The target is a bacterial cupin type-2 domain-containing protein.

Target sequence: MKALLALAALVATPAWAQTAHVEVFRAGSHPAVPGPVERFTGMVTVQPVFDPHAPSTASAGTVTFQPGAHSAWHRHPKGQYLIVLSGVGWTQEEGQPIVEILPGDVVWCPPGVKHWHGASATTGLVQLSVQEAVDGKNVEWLEKVSDADYAKGPGVK

Starting binder sequence: RLPKWMSAEYFRRMRDVEDAYARHLEAKKAGDKKEAARLKRLYKRLHKEAYAHMLEMAREEARRAQ

The predicted pose of the binder on its target:
């Protein structure tokens, strides 16, 4: 069916499947880097955990938000999981109140849903973010969250 | 509450970053490409400096906790 095997007429499987092995993505193999000013307010660091690795399009990063720090509004074409590892997080879907998230909580943001996430005003957040890609893209960045909207905090529309 | 290393200096540095970024966006909207480029270099430099300051202060806090 797929043209990837044109020279191996008797083999219908992709070449990667014949040599695939269990992989371990080692802790600390990627440096933590500051998240760009264009996409985050306050100090944020991102440490990649794994990149897309065919046939998976998933990627993951450990994101550390300092108190008060947060993302811009954004969407994910295949959705996003946020796993809270430590601290106190805030997340918001456009048009909904800010929701507090705590260690052990998992947020599922469905495909195309405009949202943001970050730390509470006084307690930082460490989260694991996992998302998949469509055509090599896993995020659509939108505008910054205003200081006034962030300052509303959880439970206020 | 806030970590001890999150001092007035840290908040000043982050305000300067955000102010420079806001000015960059205004220069872009005005079509002032030279000023927009200058401000982009500025907020990137200020952000790198704020990050370095944060790392130093966090290391100092960790040492005192030992």
């Amino acid at each position: 069916m797929k043209a990837l095997l044109a020279l191996a007429a008797l083999v219908a499987t992709p070449a990667w499947a014949q040599t695939a092995h269990v992989e371990v993505f080692r802790a600390g193999s990627h440096p933590a880097v500051p998240g760009p000013v264009e996409r985050f307010t306050g100090m944020v660091t991102v440490q990649p955990v794994f990149d897309p690795h065919a046939p998976s399009t998933a990627s993951a990063g450990t994101v550390t938000f300092q108190p008060g720090a947060h993302s811009a509004w954004h969407r994910h074409p295949k959705g996003q999981y946020l796993i809270v590892l430590s601290g106190v997080g805030w997340t918001q879907e456009e048009g909904q109140p800010i929701v507090e998230i705590l260690p052990g909580d998992v947020v599922w943001c469905p495909p195309g849903v405009k949202h943001w996430h970050g730390a509470s005003a006084t307690t930082g957040l460490v989260q694991l973010s996992v998302q998949e890609a469509v055509d090599g893209k896993n995020v659509e960045w939108l505008e910054k969250v205003s200081d006034a909207d962030y300052a509303k905090g959880p439970g206020v529309k | 509450r806030l970590p001890k290393w999150m001092s007035a200096e840290y908040f000043r540095r982050m305000r300067d970053v955000e102010d420079a970024y806001a000015r960059h966006l205004e220069a872009k909207k005005a079509g002032d490409k030279k000023e927009a480029a200058r401000l982009k270099r500025l907020y990137k430099r200020l952000h790198k400096e704020a990050y370095a300051h944060m790392l130093e202060m966090a290391r100092e806090e960790a040492r005192r906790a030992q």

All structures and binding effects described here are computed, not measured.

With Leu2→Val and Lys40→Leu in the binder, predicted binding weakens sharply against the starting design, which serves as the reference. Leu2, in the N-terminal loop, rests on the target's Pro67 and Thr122, while Lys40 on helix 2 only grazes the target's Glu38. Valine shortens the first side chain, and leucine removes a positive charge near an acid. The variant cannot be placed reliably on the target, so neither explanation can be checked.

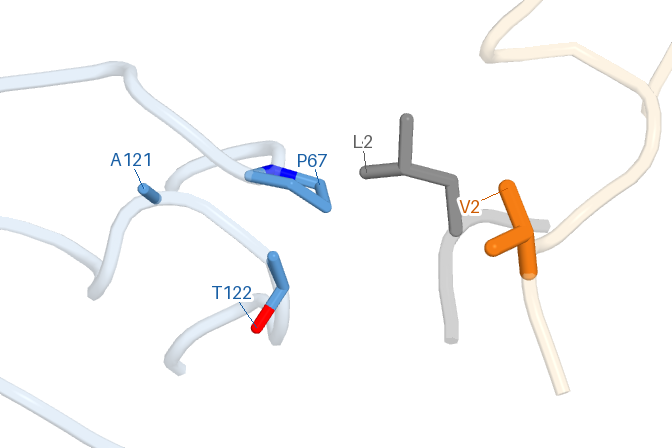
Leu2→Val laid onto the reference pose near target Pro67 and Thr122, with the old side chain gray, the new one orange and target residues blue. Only one of the repeated predictions is pictured each time, with dashes for its possible hydrogen bonds; the description keeps to bonds found in a majority of the models.

Computed evaluation of Arg1→Asp and Tyr51→Phe places the pair below the reference. Binder position 1 brushes the target's Thr122 with either charge. On helix 2, Phe51 keeps the tyrosine's packing against target Pro34 and Met43. Elsewhere, the binder's His47 leaves Met43 and its Glu18 gains a hydrogen bond to the backbone of target Gly42. The cost could lie in the charge reversal or the missing hydroxyl.

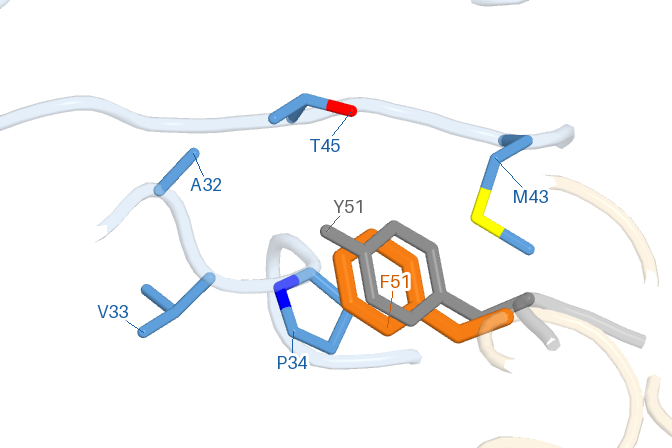
Tyr51→Phe beside target Pro34, Met43 and Thr45.

Here His47→Trp and Tyr51→Phe are examined. Predicted binding is greatly diminished. In the reference, His47 on helix 2 fits among the target's Pro34, Val37 and Met43, a turn away from Tyr51. The larger indole may not fit that space, although the variant yields no dependable structure and also lacks the tyrosine hydroxyl.

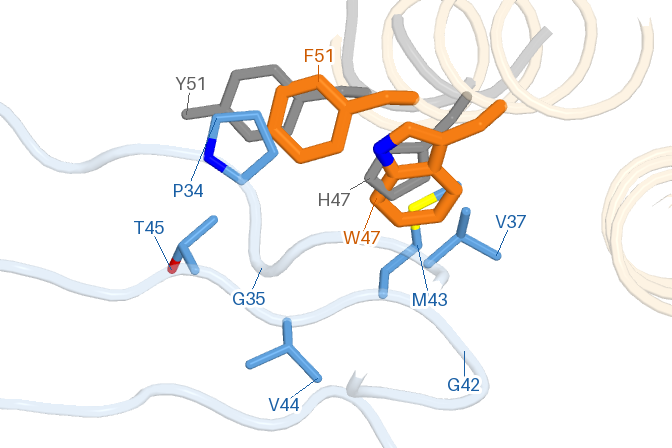
His47→Trp and Tyr51→Phe with target Pro34, Val37 and Met43.

When Tyr43→Ile and Ala50→Ser are introduced on helix 2, the modelled complex is much weaker. Tyr43 lies against target Val37 and Glu38 and hydrogen-bonds to the latter, while Ala50 just reaches target Met43. Isoleucine cannot supply that bond, and serine brings a polar group toward a nonpolar neighbor. Both are plausible costs, but the variant's binding mode is unresolved.

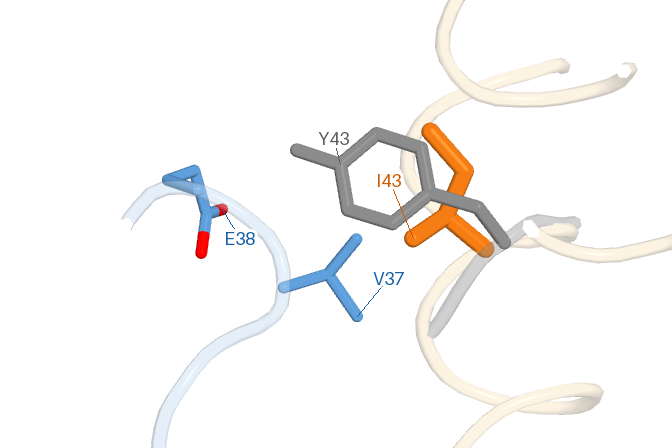
Tyr43→Ile superimposed on the reference pose, next to target Val37 and Glu38.

With Tyr21→Ser and Met54→Leu, expected binding falls steeply. Tyr21 on helix 1 spreads over the target's Val37, Glu38 and Lys144, and Met54 on helix 2 meets the target's Met43 and Gln66. Serine gives up the aromatic surface, and leucine trades a flexible chain for a branched one. Packing may suffer at both places, though no trustworthy arrangement emerges to show it.

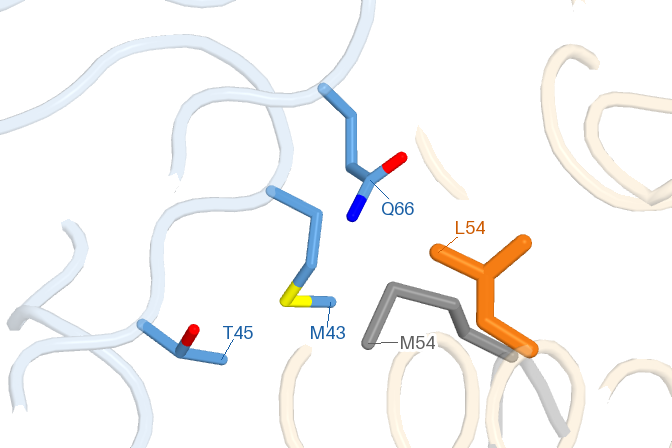
Met54→Leu laid onto the reference pose, with target Met43, Thr45 and Gln66.

The prediction for Arg1→Gln and Ala58→Gln places the variant far above the reference. Gln1 skims target Thr122 much as arginine does, and Gln58 on helix 2 makes a glancing contact with target Gln66, where alanine has no lasting partner. Such small differences do not explain so large a gain, and neither substitution can be credited alone. Both are carried forward in the new reference.

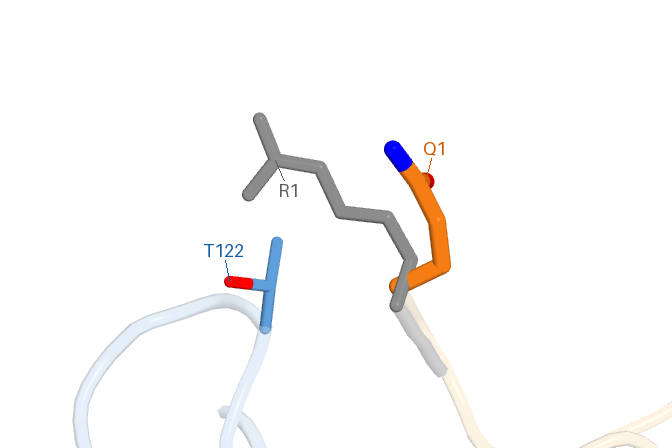
Arg1→Gln beside target Thr122.

This step examines Met14→Asn and Gln58→Gly. Predicted binding is enhanced. Met14 on helix 1 covers target Gly42 and Met43, whereas the shorter Asn14 meets only Met43, and Gly58 gives up the light touch on target Gln66. The binder's His47 now hydrogen-bonds to the backbone of target Gly35, its Tyr51 hydrogen-bonds to target Thr45, and its Ala50 settles against Met43. In exchange, His47 leaves Met43 and binder Pro3 leaves target Pro67. A better seating of helix 2 may account for the gain. This variant becomes the reference.

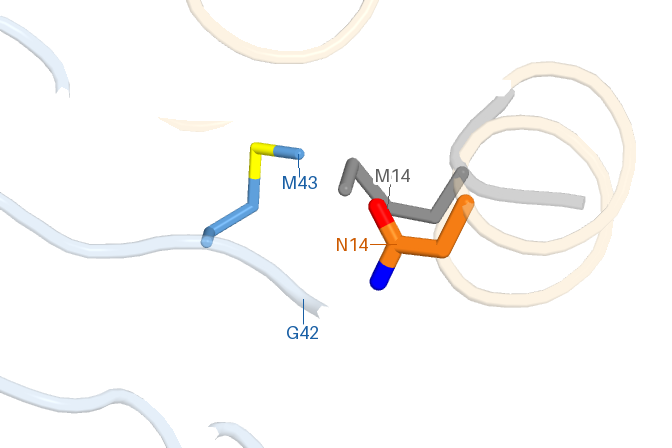
Met14→Asn with target Gly42 and Met43.

When Gln1→Pro and His47→Tyr are introduced, the complex is predicted to be weaker. Binder position 1 stays marginal to target Thr122. Tyr47 retains the histidine's contacts with the target's Gly35 backbone and Val37 and adds packing on Pro34 and Met43. However, binder Tyr21 loses Val37 and binder Ala50 loses Met43, which suggests that the larger ring gains contact at its neighbors' expense.

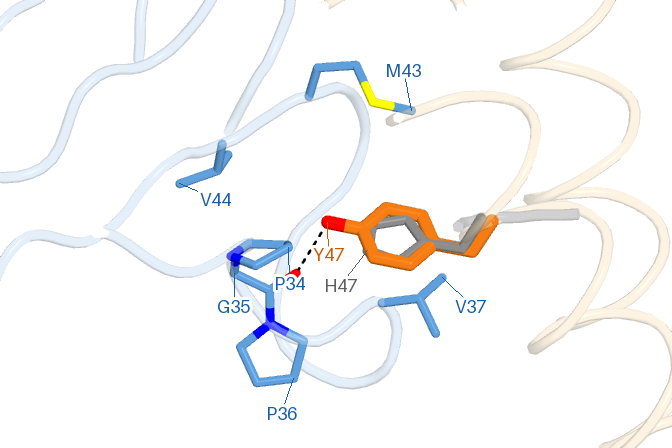
His47→Tyr among target Pro34, Gly35, Val37 and Met43.

With Lys4→Phe and His24→Tyr, computed binding holds about steady, and the reference is retained. Neither position, one in the binder's loop and one on helix 1, engages the target consistently before or after. The binder's Leu2 loses its packing on target Pro67 and Thr122 without evident penalty, so that contact may be dispensable.

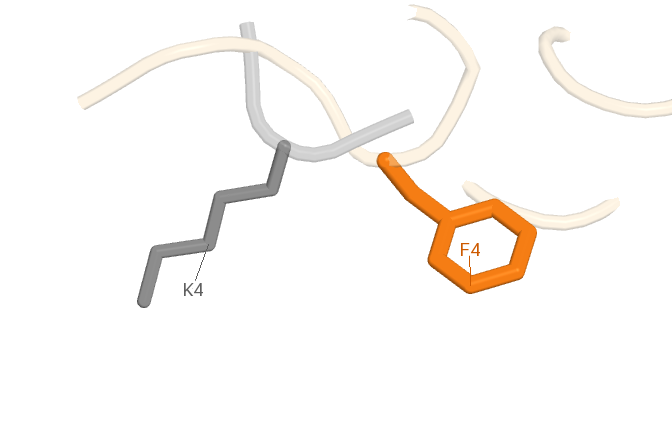
Lys4→Phe, with no target residue near enough to be drawn.

Modelling of Val17→Ala and Lys44→Arg puts the pair far below the reference. Val17 on helix 1 presses on target Val37, which alanine hardly reaches. Lys44 on helix 2 forms a salt bridge with target Glu38 that arginine fails to keep, despite its like charge. The salt bridge from binder Glu18 to target Lys144 also goes, as does some packing by binder Leu2 and Ala50. New contacts from helix 1 to target Gly42 and Met43, including backbone hydrogen bonds, apparently do not compensate.

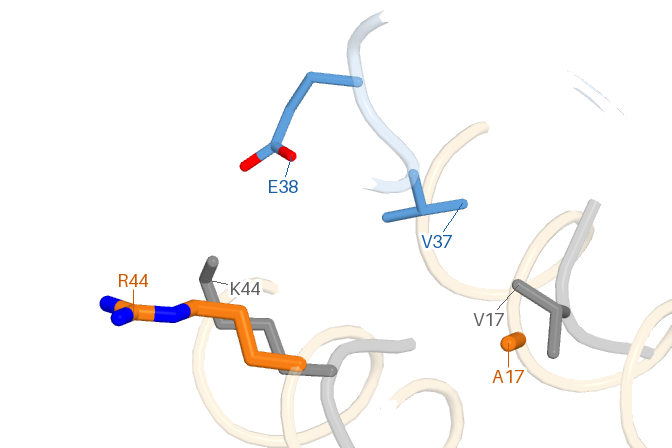
Lys44→Arg and Val17→Ala facing target Val37 and Glu38.

Here Trp5→Gln and His47→Val are examined. Expected binding is strongly reduced. Trp5 in the loop leans on target Gln66, a contact glutamine does not maintain. Val47 still meets target Val37, but its side chain cannot hydrogen-bond to the target's Gly35 backbone. Binder Met6 and Tyr10 take up contact with Gln66, while binder Leu2 and Asn14 lose their packing. The missing indole and the missing hydrogen bond may both contribute.

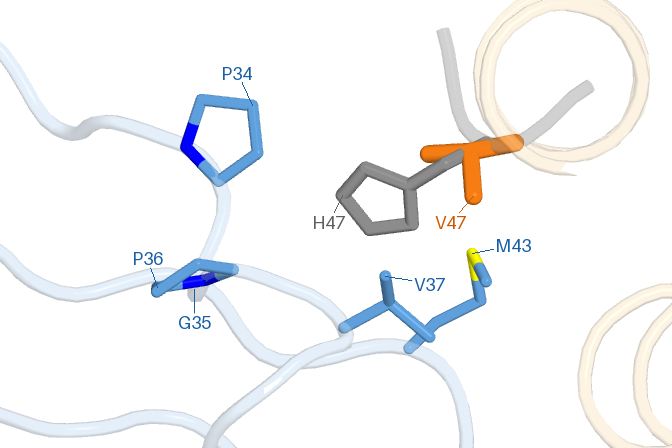
His47→Val near target Pro34, Gly35 and Val37.

When Lys44→Ile and Tyr51→Leu are introduced, the modelled complex is weaker. Isoleucine abolishes the salt bridge to target Glu38. Leucine preserves packing on target Pro34 and Met43 but not the hydrogen bond to Thr45. The binder also loses the bond from His47 to target Gly35, and its Asn14 and Ala50 come away from Met43. Nonpolar replacements seem unable to do all the work of these polar side chains.

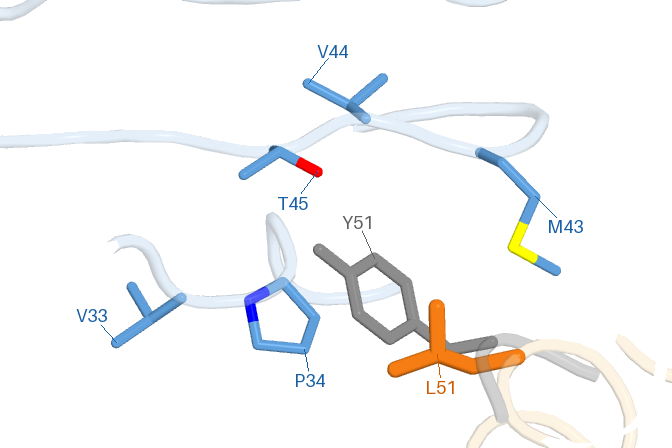
Tyr51→Leu beside target Pro34, Met43 and Thr45.

With Tyr21→Leu and Tyr43→Arg, predicted binding weakens greatly. In the reference, these tyrosines converge from separate helices on target Val37 and Glu38. Arginine could in principle pair with the glutamate, yet the variant finds no convincing placement. The loss suggests that this patch prefers aromatic packing, without showing which ring matters more.

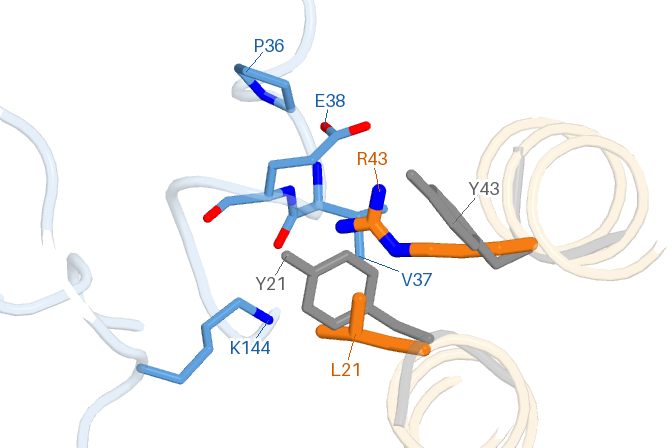
Tyr21→Leu and Tyr43→Arg overlaid on the reference pose, with target Val37, Glu38 and Lys144.

Computed evaluation of Leu2→Ala and Tyr51→Phe ranks them below the reference. Ala2 loses target Pro67 and only brushes Thr122. Phe51 stays against target Pro34 and Met43 but cannot hydrogen-bond to Thr45. Because Leu2 packing is lost without harm in an earlier step, the hydroxyl is the likelier cause, though it is not tested alone.

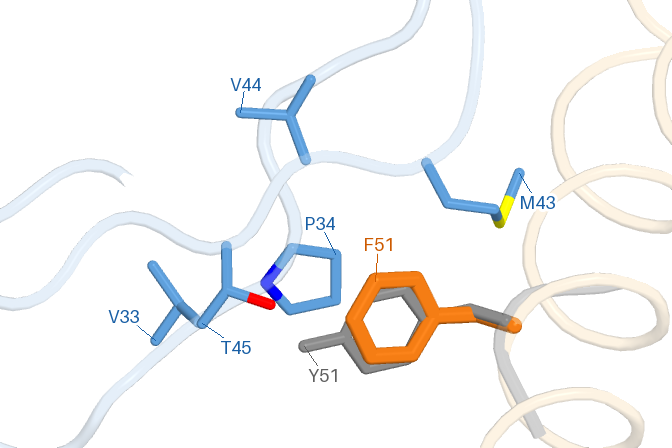
Tyr51→Phe with target Pro34, Met43 and Thr45.

This step examines Glu18→Gln and His47→Tyr. Modelled binding is much diminished. Gln18 on helix 1 still rests on target Thr41, but the salt bridge to target Lys144 becomes a hydrogen bond from a neutral amide. Tyr47 again adds packing on target Pro34 and Met43 while binder Tyr21 loses target Val37. The drop exceeds that of the earlier Tyr47 variant, which points to a role for the charge on Glu18.

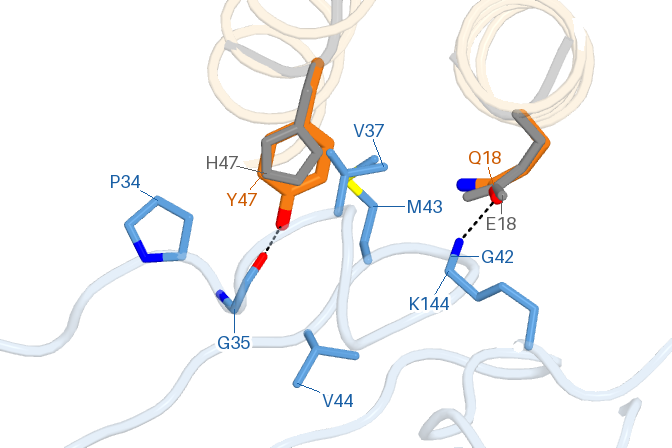
His47→Tyr and Glu18→Gln with target Pro34, Gly35, Val37, Met43 and Lys144.

When Leu2→Tyr and Glu18→Val are introduced, the complex is expected to be far weaker. Tyrosine adds bulk where Leu2 meets target Pro67 and Thr122, and valine removes the carboxylate that lies by target Thr41 and pairs with Lys144. The result agrees with a need for that charge, but the variant's geometry is too uncertain to separate the effects.

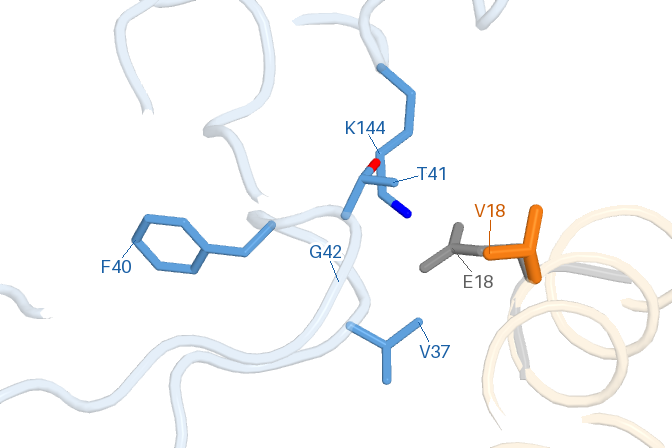
Glu18→Val laid onto the reference pose, near target Thr41, Gly42 and Lys144.

With Ala50→Ile and Tyr51→Val, predicted binding drops sharply. Both positions leave target Met43: Ile50 moves onto target Pro34, and Val51 onto target Val33 and Pro34, with no bond to Thr45. The whole binder shifts, gaining contacts through its Phe11, Glu18 and His47 but losing those of Leu2 and Trp5. More bulk at position 50 and less at 51 probably alter how helix 2 sits.

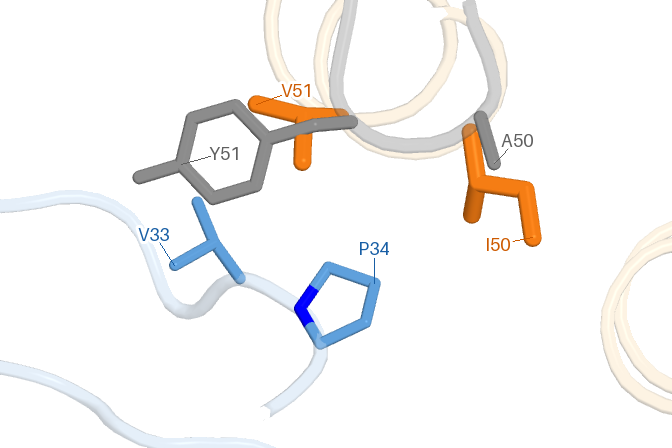
Tyr51→Val and Ala50→Ile beside target Val33 and Pro34, with the reference binder laid onto the new pose.

The prediction for His47→Lys and Met54→Thr places the pair far below the reference. Flexible lysine replaces a compact ring that touches target Val37 and bonds to the Gly35 backbone. Threonine may be too short to span target Met43 and Gln66 as methionine does. These remain inferences, since no reliable bound structure is obtained.

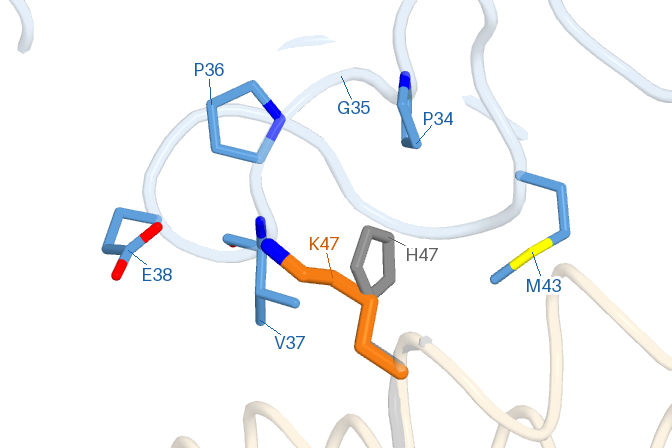
His47→Lys superimposed on the reference pose, among target Pro34, Gly35, Val37 and Met43.

The best design overall carries Arg1→Gln, Met14→Asn and Ala58→Gly, and is predicted to bind far better than the start, with a confidently modelled interface.

Final binder sequence: QLPKWMSAEYFRRNRDVEDAYARHLEAKKAGDKKEAARLKRLYKRLHKEAYAHMLEMGREEARRAQ

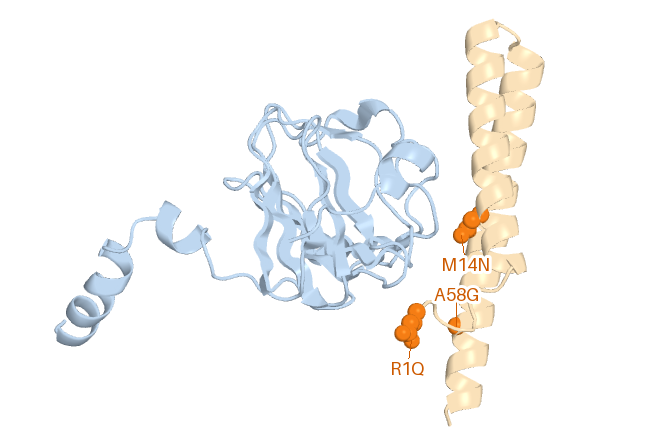
The whole final complex, with the target pale blue, the binder pale orange and the side chains that differ from the start as orange spheres.

The predictions favor a binder that covers the target's mostly looped stretch from Pro34 to Thr45 with side chains that combine packing with polar bonds. Around target Val37 and Glu38, they favor binder tyrosines at 21 and 43, valine at 17 and lysine at 44, with a negative charge at binder position 18 to meet target Lys144. Along helix 2, they favor a compact histidine at 47 for the target's Gly35 backbone, a small residue at 50, a tyrosine at 51 whose hydroxyl reaches target Thr45, and a flexible methionine at 54. Binder Tyr10 and Asn14 complete the cover of target Met43, and binder Trp5 and Met6 rest on target Gln66 and Pro67.

At the binder's margins, the favored combination includes Gln1 and Gly58, while positions 4 and 24 appear tolerant. The predictions disfavor removing the salt bridges, stripping rings or hydroxyls from the tyrosines at 21, 43 and 51, and enlarging positions 47 or 50. Since every substitution is tested with a partner, these preferences are firmer as a pattern than for any single residue.